# An antibody Fv against a DUF3126 family protein

The binder covered a stretch of strands, loops and a short helical segment on a DUF3126 family protein from Alphaproteobacteria, a surface mixing hydrophobic and charged side chains. All structures and binding effects described here were inferred by computation, and none was measured.

Target sequence: MSPEESKKVEAYLQKTLNPAINLKARPKTPDSVEAYLGDEFIAVIYKDEDEGEIAYQLNMTILPEDV

Starting Fv: VH: QVQLVQSGAEVKKPGSSVKVSCKASGGSISDFYISWVRQAPGQGLEWMGWIAPDRGSTNYAQKFQGRVIITADESSNTAYMELNSLKSEDTAVYYCAKIRNYYIDGYVYFRGGGFDIWGQGTMVTVSS VL: DIVLTQTPLSLPVSLGDQASISCRSSQSALSLLGTNLFHWYLQKPGQSPKLLIYKASTRASGVPDRFSGSGSGTDFTLKISRVEAEDLGVYFCSQATSSFPYTFGAGTKLELK

Predicted complex (target, then binder):
Amino acid sequence: MSPEESKKVEAYLQKTLNPAINLKARPKTPDSVEAYLGDEFIAVIYKDEDEGEIAYQLNMTILPEDV
Amino acid sequence: QVQLVQSGAEVKKPGSSVKVSCKASGGSISDFYISWVRQAPGQGLEWMGWIAPDRGSTNYAQKFQGRVIITADESSNTAYMELNSLKSEDTAVYYCAKIRNYYIDGYVYFRGGGFDIWGQGTMVTVSS
Amino acid sequence: DIVLTQTPLSLPVSLGDQASISCRSSQSALSLLGTNLFHWYLQKPGQSPKLLIYKASTRASGVPDRFSGSGSGTDFTLKISRVEAEDLGVYFCSQATSSFPYTFGAGTKLELK
Repeated sequence: MSPEESKKVEAYLQKTLNPAINLKARPKTPDSVEAYLGDEFIAVIYKDEDEGEIAYQLNMTILPEDV
Repeated sequence: QVQLVQSGAEVKKPGSSVKVSCKASGGSISDFYISWVRQAPGQGLEWMGWIAPDRGSTNYAQKFQGRVIITADESSNTAYMELNSLKSEDTAVYYCAKIRNYYIDGYVYFRGGGFDIWGQGTMVTVSS
Repeated sequence: DIVLTQTPLSLPVSLGDQASISCRSSQSALSLLGTNLFHWYLQKPGQSPKLLIYKASTRASGVPDRFSGSGSGTDFTLKISRVEAEDLGVYFCSQATSSFPYTFGAGTKLELK
């Protein structure tokens, strides 16, 4: 994901889910970014381009100790 | 099984510097946040700062800002803590410790799990 | 800095006793996710600290179920249902919020009467 794409996805998540969401780039995985709520990692976001369609997939991990 | 092994005890004079090493095995140091925590004789625990080697970022407690340098070398799988301008009050056991990390769907992430692995400690004695 | 106040500082016990240690935080240890970024460690004589309980109530790997943690926000408790000799040492509470530095309580020495 480009820095420009990340900013757009971040703004969408801040508007639709929670204003404290912030995205951080991963130098070793340029097609994905890390989503945080404040300082806590909550999800990975990656650009899915399979079959000629573009989507941004949000993969949120829920740990048993957090439920 | 991750292990953190530290360098040996040191005796230093006031005004000098010490550099303590912390070598990881059973995991890559690039997957860790490495903190340094010290304990003066008969005293409690004091957090000094951390490094995230994968991101190249550091965070230091304000008390140590300007005197402490925390670094990491991925090729040797080793973190370092250097403390400058040593004083007698710096006499302590210095620990490295990693924050609990999670491996889920091929990703490494951190979610508030405390210091799950500690080094054995390095005694640093500062005396004239 | 967030101050953690542990009580008691010394806890004499007989083997088989229940033990209870309290820790109060000067500020809430809750994150934006509602997670208690609050932990308990045991330091046995001559050893480095070992994580016992993380996120207030989750036992670390290999920690026996006689250890339990409870509390939220500012008030936290560690309980040992039946003290064994291997449980003796100094217990530290800790907070790891984004309010740096991370801090520890002064410790509670669990010792034989």

The prefixes H: and L: mark the binder's heavy and light chains, each numbered sequentially, and unprefixed residues belong to the target. At the start, CDR-H3 reached Arg26, Phe41, Thr61 and Leu63, while the light chain met Leu37, Glu40, Ile42, Glu65 and Asp66. Each variant was made from, and compared with, the best design so far.

## The heavy-chain aromatics and the light-chain loops

For H:Arg55Thr, H:Tyr102Trp, H:Tyr109Met and L:Ser98Lys together, predicted binding moved in neither direction. Threonine gave up the salt bridge to Glu34, and tryptophan kept Leu63 but lost the hydrogen bond to Glu65. Methionine spread from Phe41 onto Thr61 and Leu63, so added packing may have offset the polar losses. The starting design was kept.

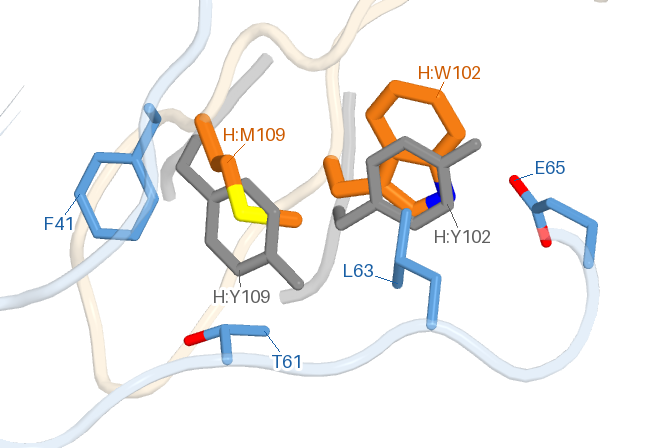
H:Tyr109Met and H:Tyr102Trp by Phe41, Thr61, Leu63 and Glu65, with old side chains gray, new ones orange and target residues blue. Throughout, dashed lines are the polar contacts of just the one model drawn; only those that persist from model to model count as bonds in the text.

With H:Tyr107Phe, H:Tyr109Asn, L:Ser31Thr and L:Lys55Ile, the model expected binding to fall sharply. The original residues had engaged Arg26, Phe41, Glu40 and the Glu65–Asp66 pair, respectively. The variant could not be placed reliably, although isoleucine certainly could not reproduce lysine's salt bridges.

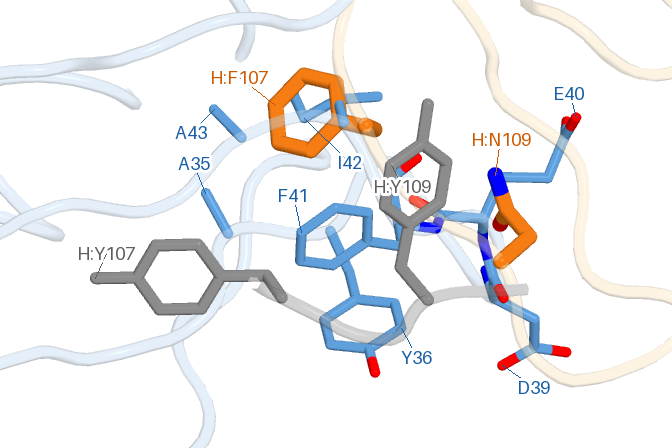
H:Tyr107Phe and H:Tyr109Asn, laid onto the earlier pose, near Tyr36, Glu40 and Phe41.

Carrying L:Leu33Pro alone, the binder plausibly bound less well in the model. The leucine had rested against Leu37, Glu40 and Ile42. The new pose was uncertain, but proline has less reach and constrains the backbone, either of which could have disturbed this contact.

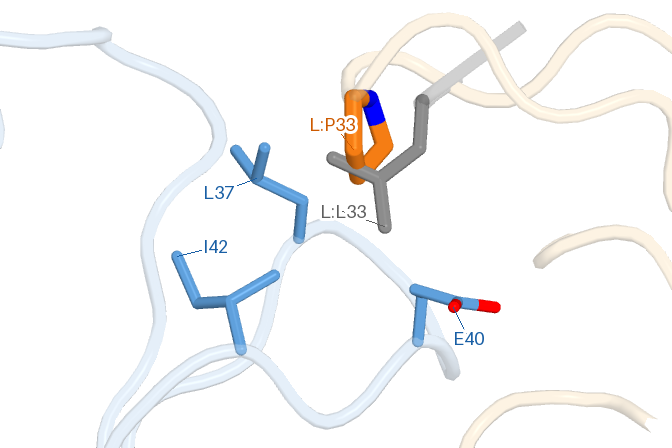
L:Leu33Pro beside Leu37, Glu40 and Ile42.

The combination of H:Ser30Lys, H:Tyr102Phe, H:Asp105Phe and L:Tyr54Glu was expected to weaken the complex. Of the replaced residues, only H:Tyr102 had engaged the target firmly, while L:Tyr54 had grazed Glu65. A glutamate there might have repelled Glu65, but no dependable pose emerged to assign blame.

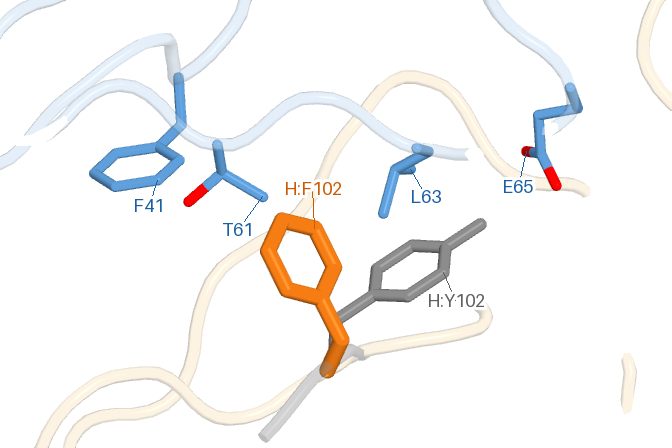
H:Tyr102Phe near Phe41, Thr61, Leu63 and Glu65.

## The Phe41 patch and its acidic borders

According to the prediction, H:Tyr109Phe, L:Thr35Asn, L:Thr58Asn and L:Ser98Ala left the binder about equally good at holding the target. Phenylalanine extended onto Thr61 and Leu63, L:Asn35 hydrogen-bonded to Glu40, and H:Tyr107 gained Glu34 and Phe41. Meanwhile H:Ile104 left Thr61 and L:Lys55 lost its salt bridge to Asp66, an apparently even trade.

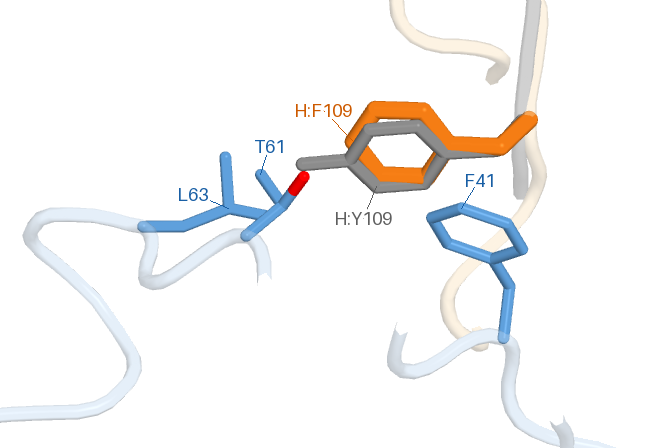
H:Tyr109Phe with Phe41, Thr61 and Leu63.

When L:Ser98Pro was evaluated, it neither helped nor hurt predicted binding. Proline settled against Asp39, which serine had only brushed. A small nonpolar contact with an acidic loop residue seemed to be worth little, and the mutation was not kept.

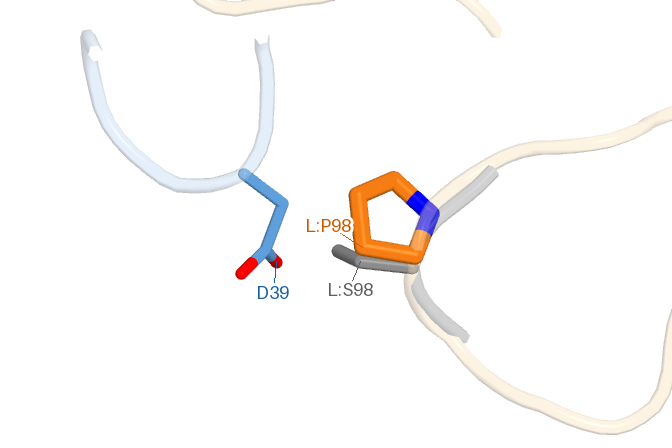
L:Ser98Pro next to Asp39.

For H:Tyr102Ala, H:Tyr107Asp, H:Tyr109Phe and L:Leu33Ile, the predicted direction of binding was downward. The rings that had lain on Leu63 and Arg26 were removed, and the side chain facing Ile42 was reshaped. Lost packing was a reasonable suspect, though the complex was too uncertain to confirm it.

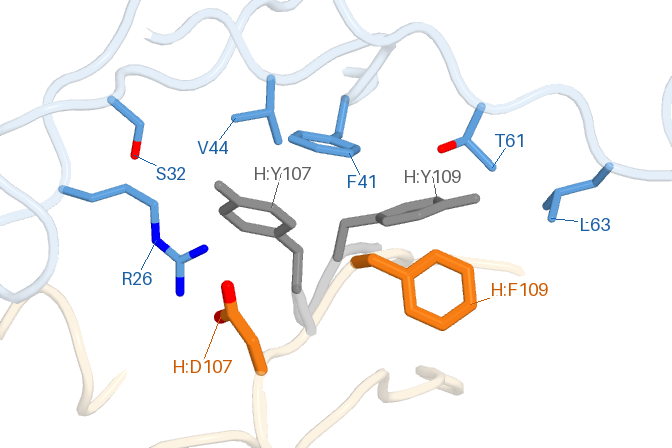
H:Tyr109Phe and H:Tyr107Asp, laid onto the earlier pose, near Arg26, Phe41, Thr61 and Leu63.

For H:Tyr102Phe on its own, the model expected binding to rise. Tyrosine had touched Leu63 and hydrogen-bonded to Glu65, whereas phenylalanine lay across Phe41, Thr61 and Leu63. Losing the hydroxyl apparently freed the ring to settle on this largely hydrophobic patch. Glu65 found a new partner in a salt bridge with H:Arg100, and H:Tyr109 gained a hydrogen bond to Glu34. This became the best design so far, suggesting that the mutation's companions had masked its value earlier.

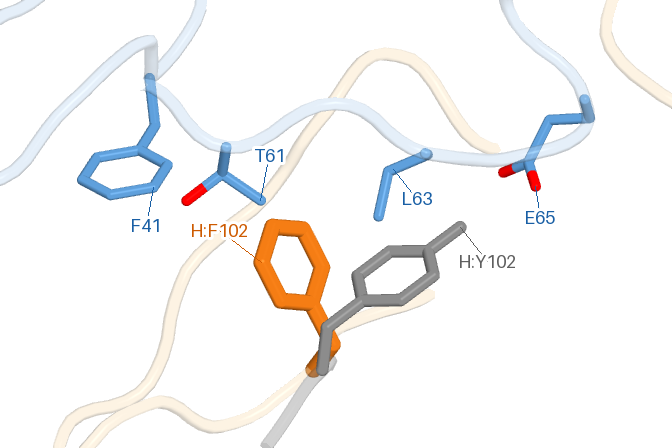
H:Tyr102Phe with Phe41, Thr61, Leu63 and Glu65.

With L:Thr58Asn added, the modelled binder plausibly bound the target worse. In the updated design, threonine had packed against Glu65, and asparagine only skimmed it. That loosening may have accounted for the cost in this setting.

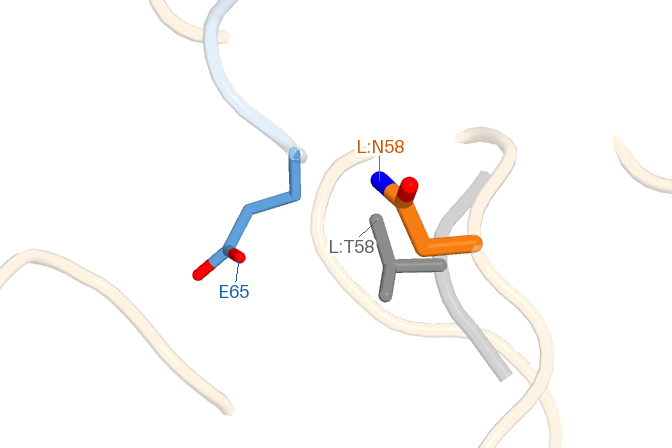
L:Thr58Asn beside Glu65.

## The Arg26 loop and the edges of the site

Together, H:Ile104Val, H:Tyr107Asn, L:Leu33Val and L:Ser98Gly were expected to weaken the complex greatly. H:Tyr107 had by then been lying on Arg26 and Thr29, hydrogen-bonding to Thr29 and the Lys28 backbone, and asparagine hardly reached that loop. H:Val104 gave up the packing on Phe41 and Thr61 and a backbone hydrogen bond to Arg26, while L:Val33 lost Ile42. The smaller side chains seemed too short to span the interface.

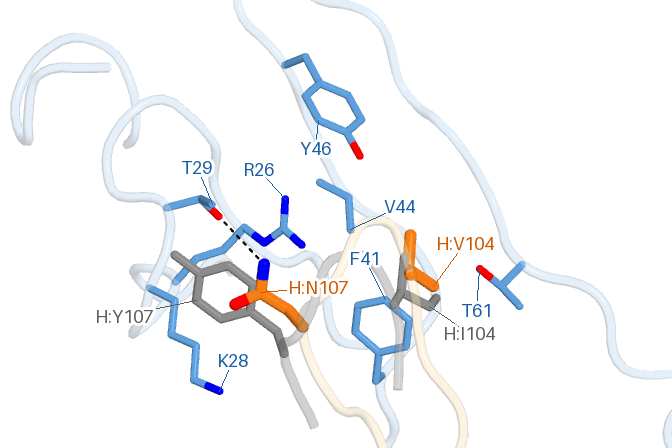
H:Tyr107Asn and H:Ile104Val near Arg26, Lys28, Thr29, Phe41 and Thr61.

According to the prediction, H:Asp54Leu, L:Thr58Asn, L:Ala60Tyr and L:Ala96Glu made the binder worse at holding the target. Leucine made a new contact with Arg26, but H:Asp105 lost its salt bridge to that arginine and its hydrogen bond to Tyr46. H:Tyr107 also let go of the Lys28 backbone, and L:Asn58 loosened from Glu65. Light-chain gains at Glu65 and Asp39 evidently did not compensate.

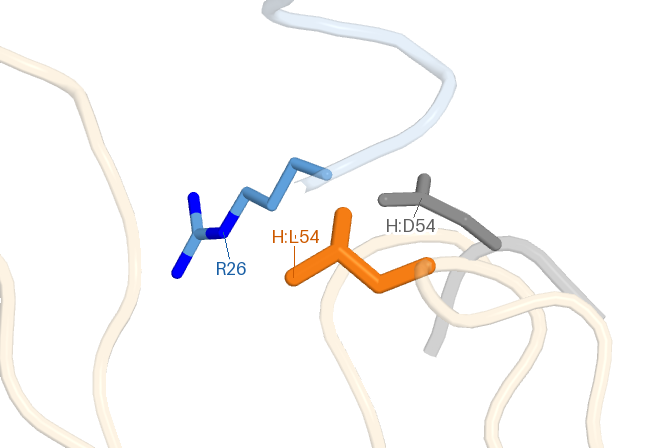
H:Asp54Leu near Arg26, with the old binder laid onto the new pose.

Evaluated as a set, H:Gly56Glu, H:Arg100Pro, H:Phe102Arg and L:Pro101Ile hurt predicted binding severely. H:Arg102 took over the Glu65 salt bridge from position H:100 but left Phe41 and Thr61. The pose shifted, H:Ile104 lost the same patch, and H:Asp105 parted from Arg26. A relocated charge pair appeared a poor substitute for hydrophobic packing.

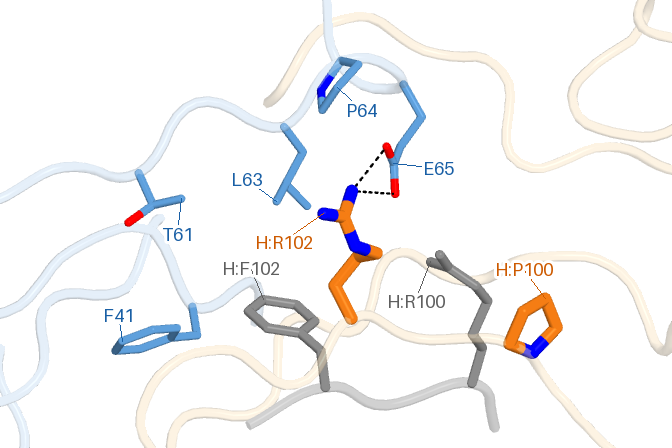
H:Phe102Arg and H:Arg100Pro near Phe41, Thr61, Leu63 and Glu65.

For H:Phe32Leu, H:Pro53Arg, L:Thr58Asn and L:Phe100Gly, predicted binding moved upward. Only L:Asn58 touched the target steadily, this time preserving threonine's packing on Glu65. Elsewhere, H:Asp105 settled against Arg26 and Tyr46, and L:Ser98 against Asp39. Since L:Thr58Asn alone had been unfavorable, the other mutations may have reshaped the loops indirectly, though none could be credited individually. All four were carried forward in the best design so far.

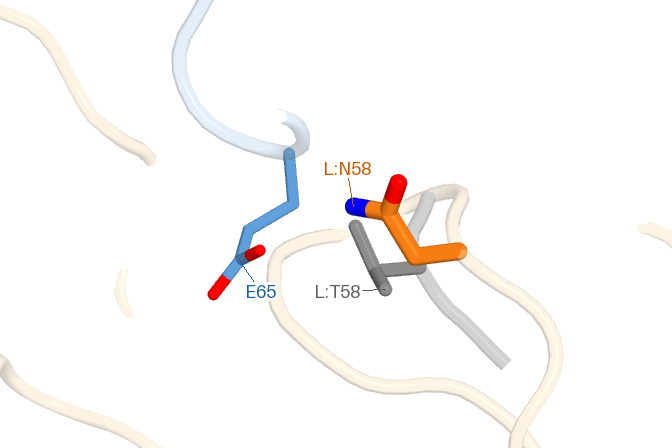
L:Thr58Asn with Glu65.

For L:Pro101Arg, the model expected binding to fall. Neither residue held any lasting contact with the target, yet L:Ser98 slipped off Asp39 and H:Ile104 lost its backbone hydrogen bond to Arg26. The proline may have braced CDR-L3 and, through it, the neighboring heavy-chain loop.

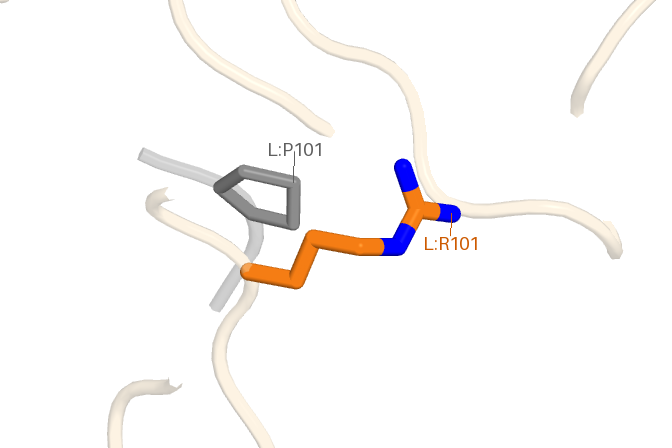
L:Pro101Arg, with no target residue close enough to be drawn.

## CDR-H3 and its flanking loops

With H:Tyr107Asp, H:Tyr109His, L:Leu37Trp and L:Asn58Arg in place, the binder plausibly bound far worse in the model. H:Tyr107 had gripped the Arg26–Thr29 loop, while H:Tyr109 had hydrogen-bonded to Arg26 and Glu34 and lain on Phe41. Smaller polar residues probably could not fill both roles, but the prediction gave no trustworthy arrangement to inspect.

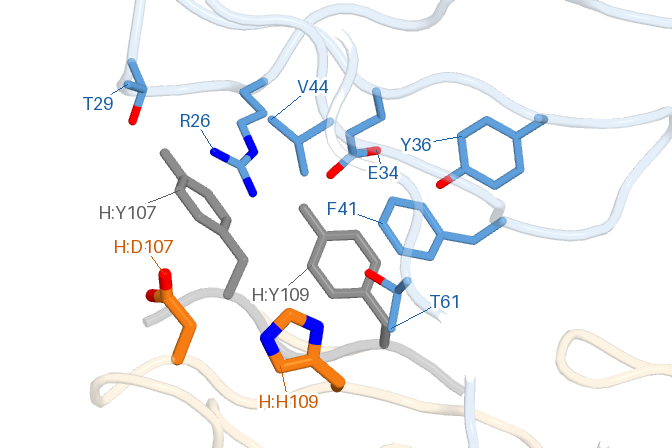
H:Tyr107Asp and H:Tyr109His, laid onto the earlier pose, near Arg26, Thr29, Glu34 and Phe41.

H:Phe102Tyr, H:Val108Pro, L:Leu37Tyr and L:Asn58Trp were expected to weaken the complex substantially. The restored tyrosine returned to Glu65 and abandoned Phe41 and Thr61. Both H:Ile104 and H:Asp105 lost their bonds to Arg26, perhaps because proline distorted the loop. New contacts from L:Tyr37 to Glu40 and from L:Trp58 to Pro64 did not rescue the variant.

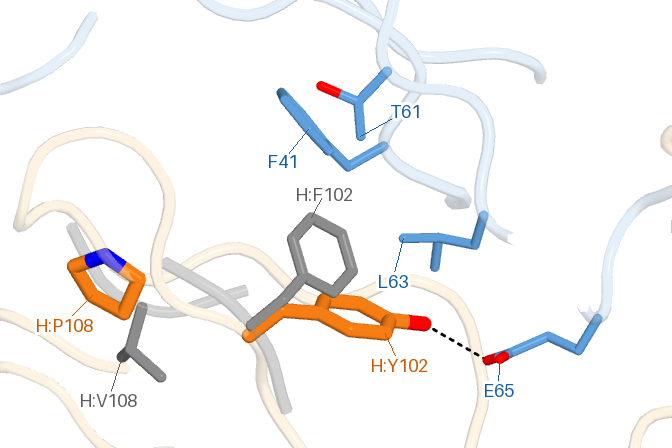
H:Phe102Tyr and H:Val108Pro near Phe41, Thr61, Leu63 and Glu65.

According to the prediction, H:Asp54Leu alone made the binder much worse at holding the target. Aspartate had no stable partner and leucine merely brushed Pro27, so direct contacts did not explain the result. The negative charge may have complemented nearby Arg26 and Lys28, which would also fit the earlier variant containing this mutation.

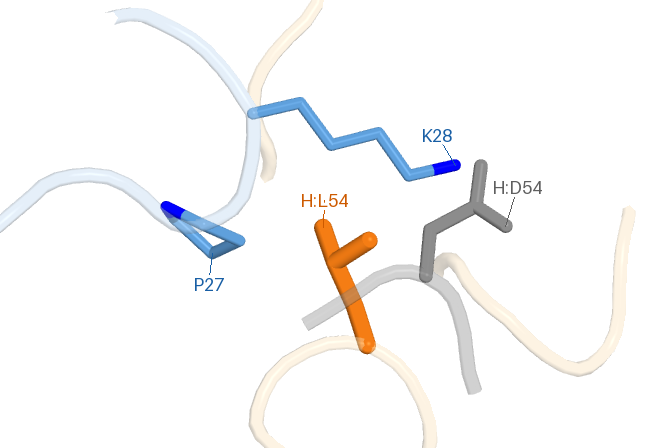
H:Asp54Leu near Pro27 and Lys28.

Evaluated together, H:Arg53Pro, H:Phe102Tyr, H:Tyr107Thr and L:Ala60Tyr hurt predicted binding heavily. Here H:Tyr102 retained the Phe41, Thr61 and Leu63 contacts, so the damage more likely lay elsewhere. H:Thr107 lost the hold on the Arg26–Thr29 loop, and H:Asp105 no longer packed against Arg26 or Tyr46, although H:Asp54 gained a salt bridge to Lys28.

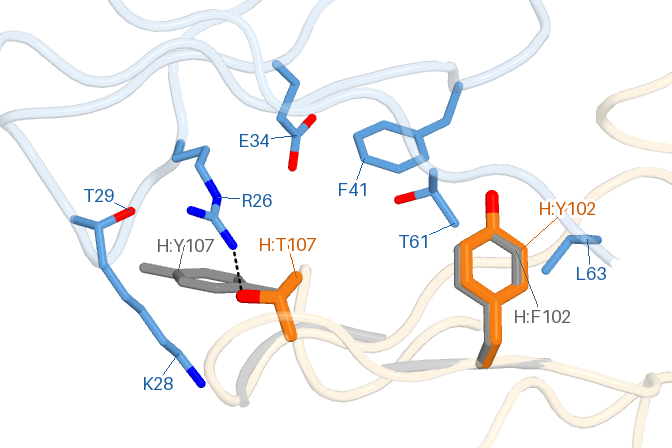
H:Tyr107Thr and H:Phe102Tyr near Arg26, Thr29, Phe41 and Leu63.

## What the surface asks of a binder

The best design overall carried H:Phe32Leu, H:Pro53Arg, H:Tyr102Phe, L:Thr58Asn and L:Phe100Gly. It was predicted to bind far better than the starting design, with moderate confidence in its interface.

Final Fv: VH: QVQLVQSGAEVKKPGSSVKVSCKASGGSISDLYISWVRQAPGQGLEWMGWIARDRGSTNYAQKFQGRVIITADESSNTAYMELNSLKSEDTAVYYCAKIRNFYIDGYVYFRGGGFDIWGQGTMVTVSS VL: DIVLTQTPLSLPVSLGDQASISCRSSQSALSLLGTNLFHWYLQKPGQSPKLLIYKASNRASGVPDRFSGSGSGTDFTLKISRVEAEDLGVYFCSQATSSGPYTFGAGTKLELK

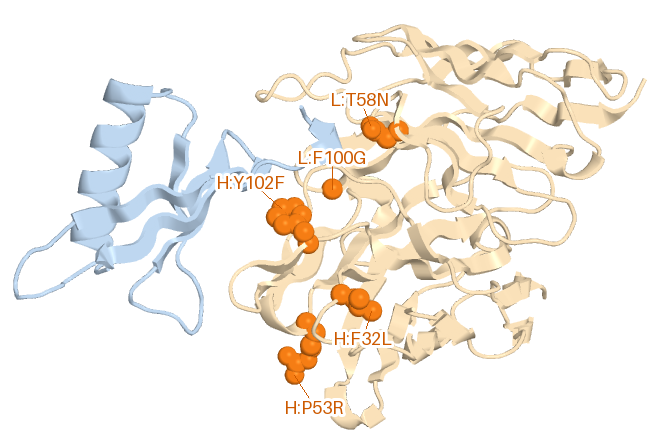
The whole final complex, with the target pale blue, the binder pale orange and side chains that differ from the start as orange spheres.

The predictions favored hydrophobic cover over Phe41, Thr61 and Leu63, supplied by H:Phe102 and H:Ile104, and a leucine at L:33 against Leu37 and Ile42. Around Arg26, they favored tyrosines at H:107 and H:109, which both packed and hydrogen-bonded, and aspartates at H:105 and H:54. Every variant replacing H:Tyr107 was predicted to bind worse, although it was never changed alone. The target's acidic residues were met by H:Arg55 at Glu34, H:Arg111 at Asp66, L:Lys55 at Glu65 and Asp66, and L:Ser31 at Glu40.

The predictions argued against shortening the packing side chains, putting charge at H:102, introducing proline at L:33, and replacing H:Asp54 or L:Pro101 merely because they lacked direct contacts. Extra contacts at the rim did not make up for a loosened hold on the Phe41 patch or the Arg26 loop.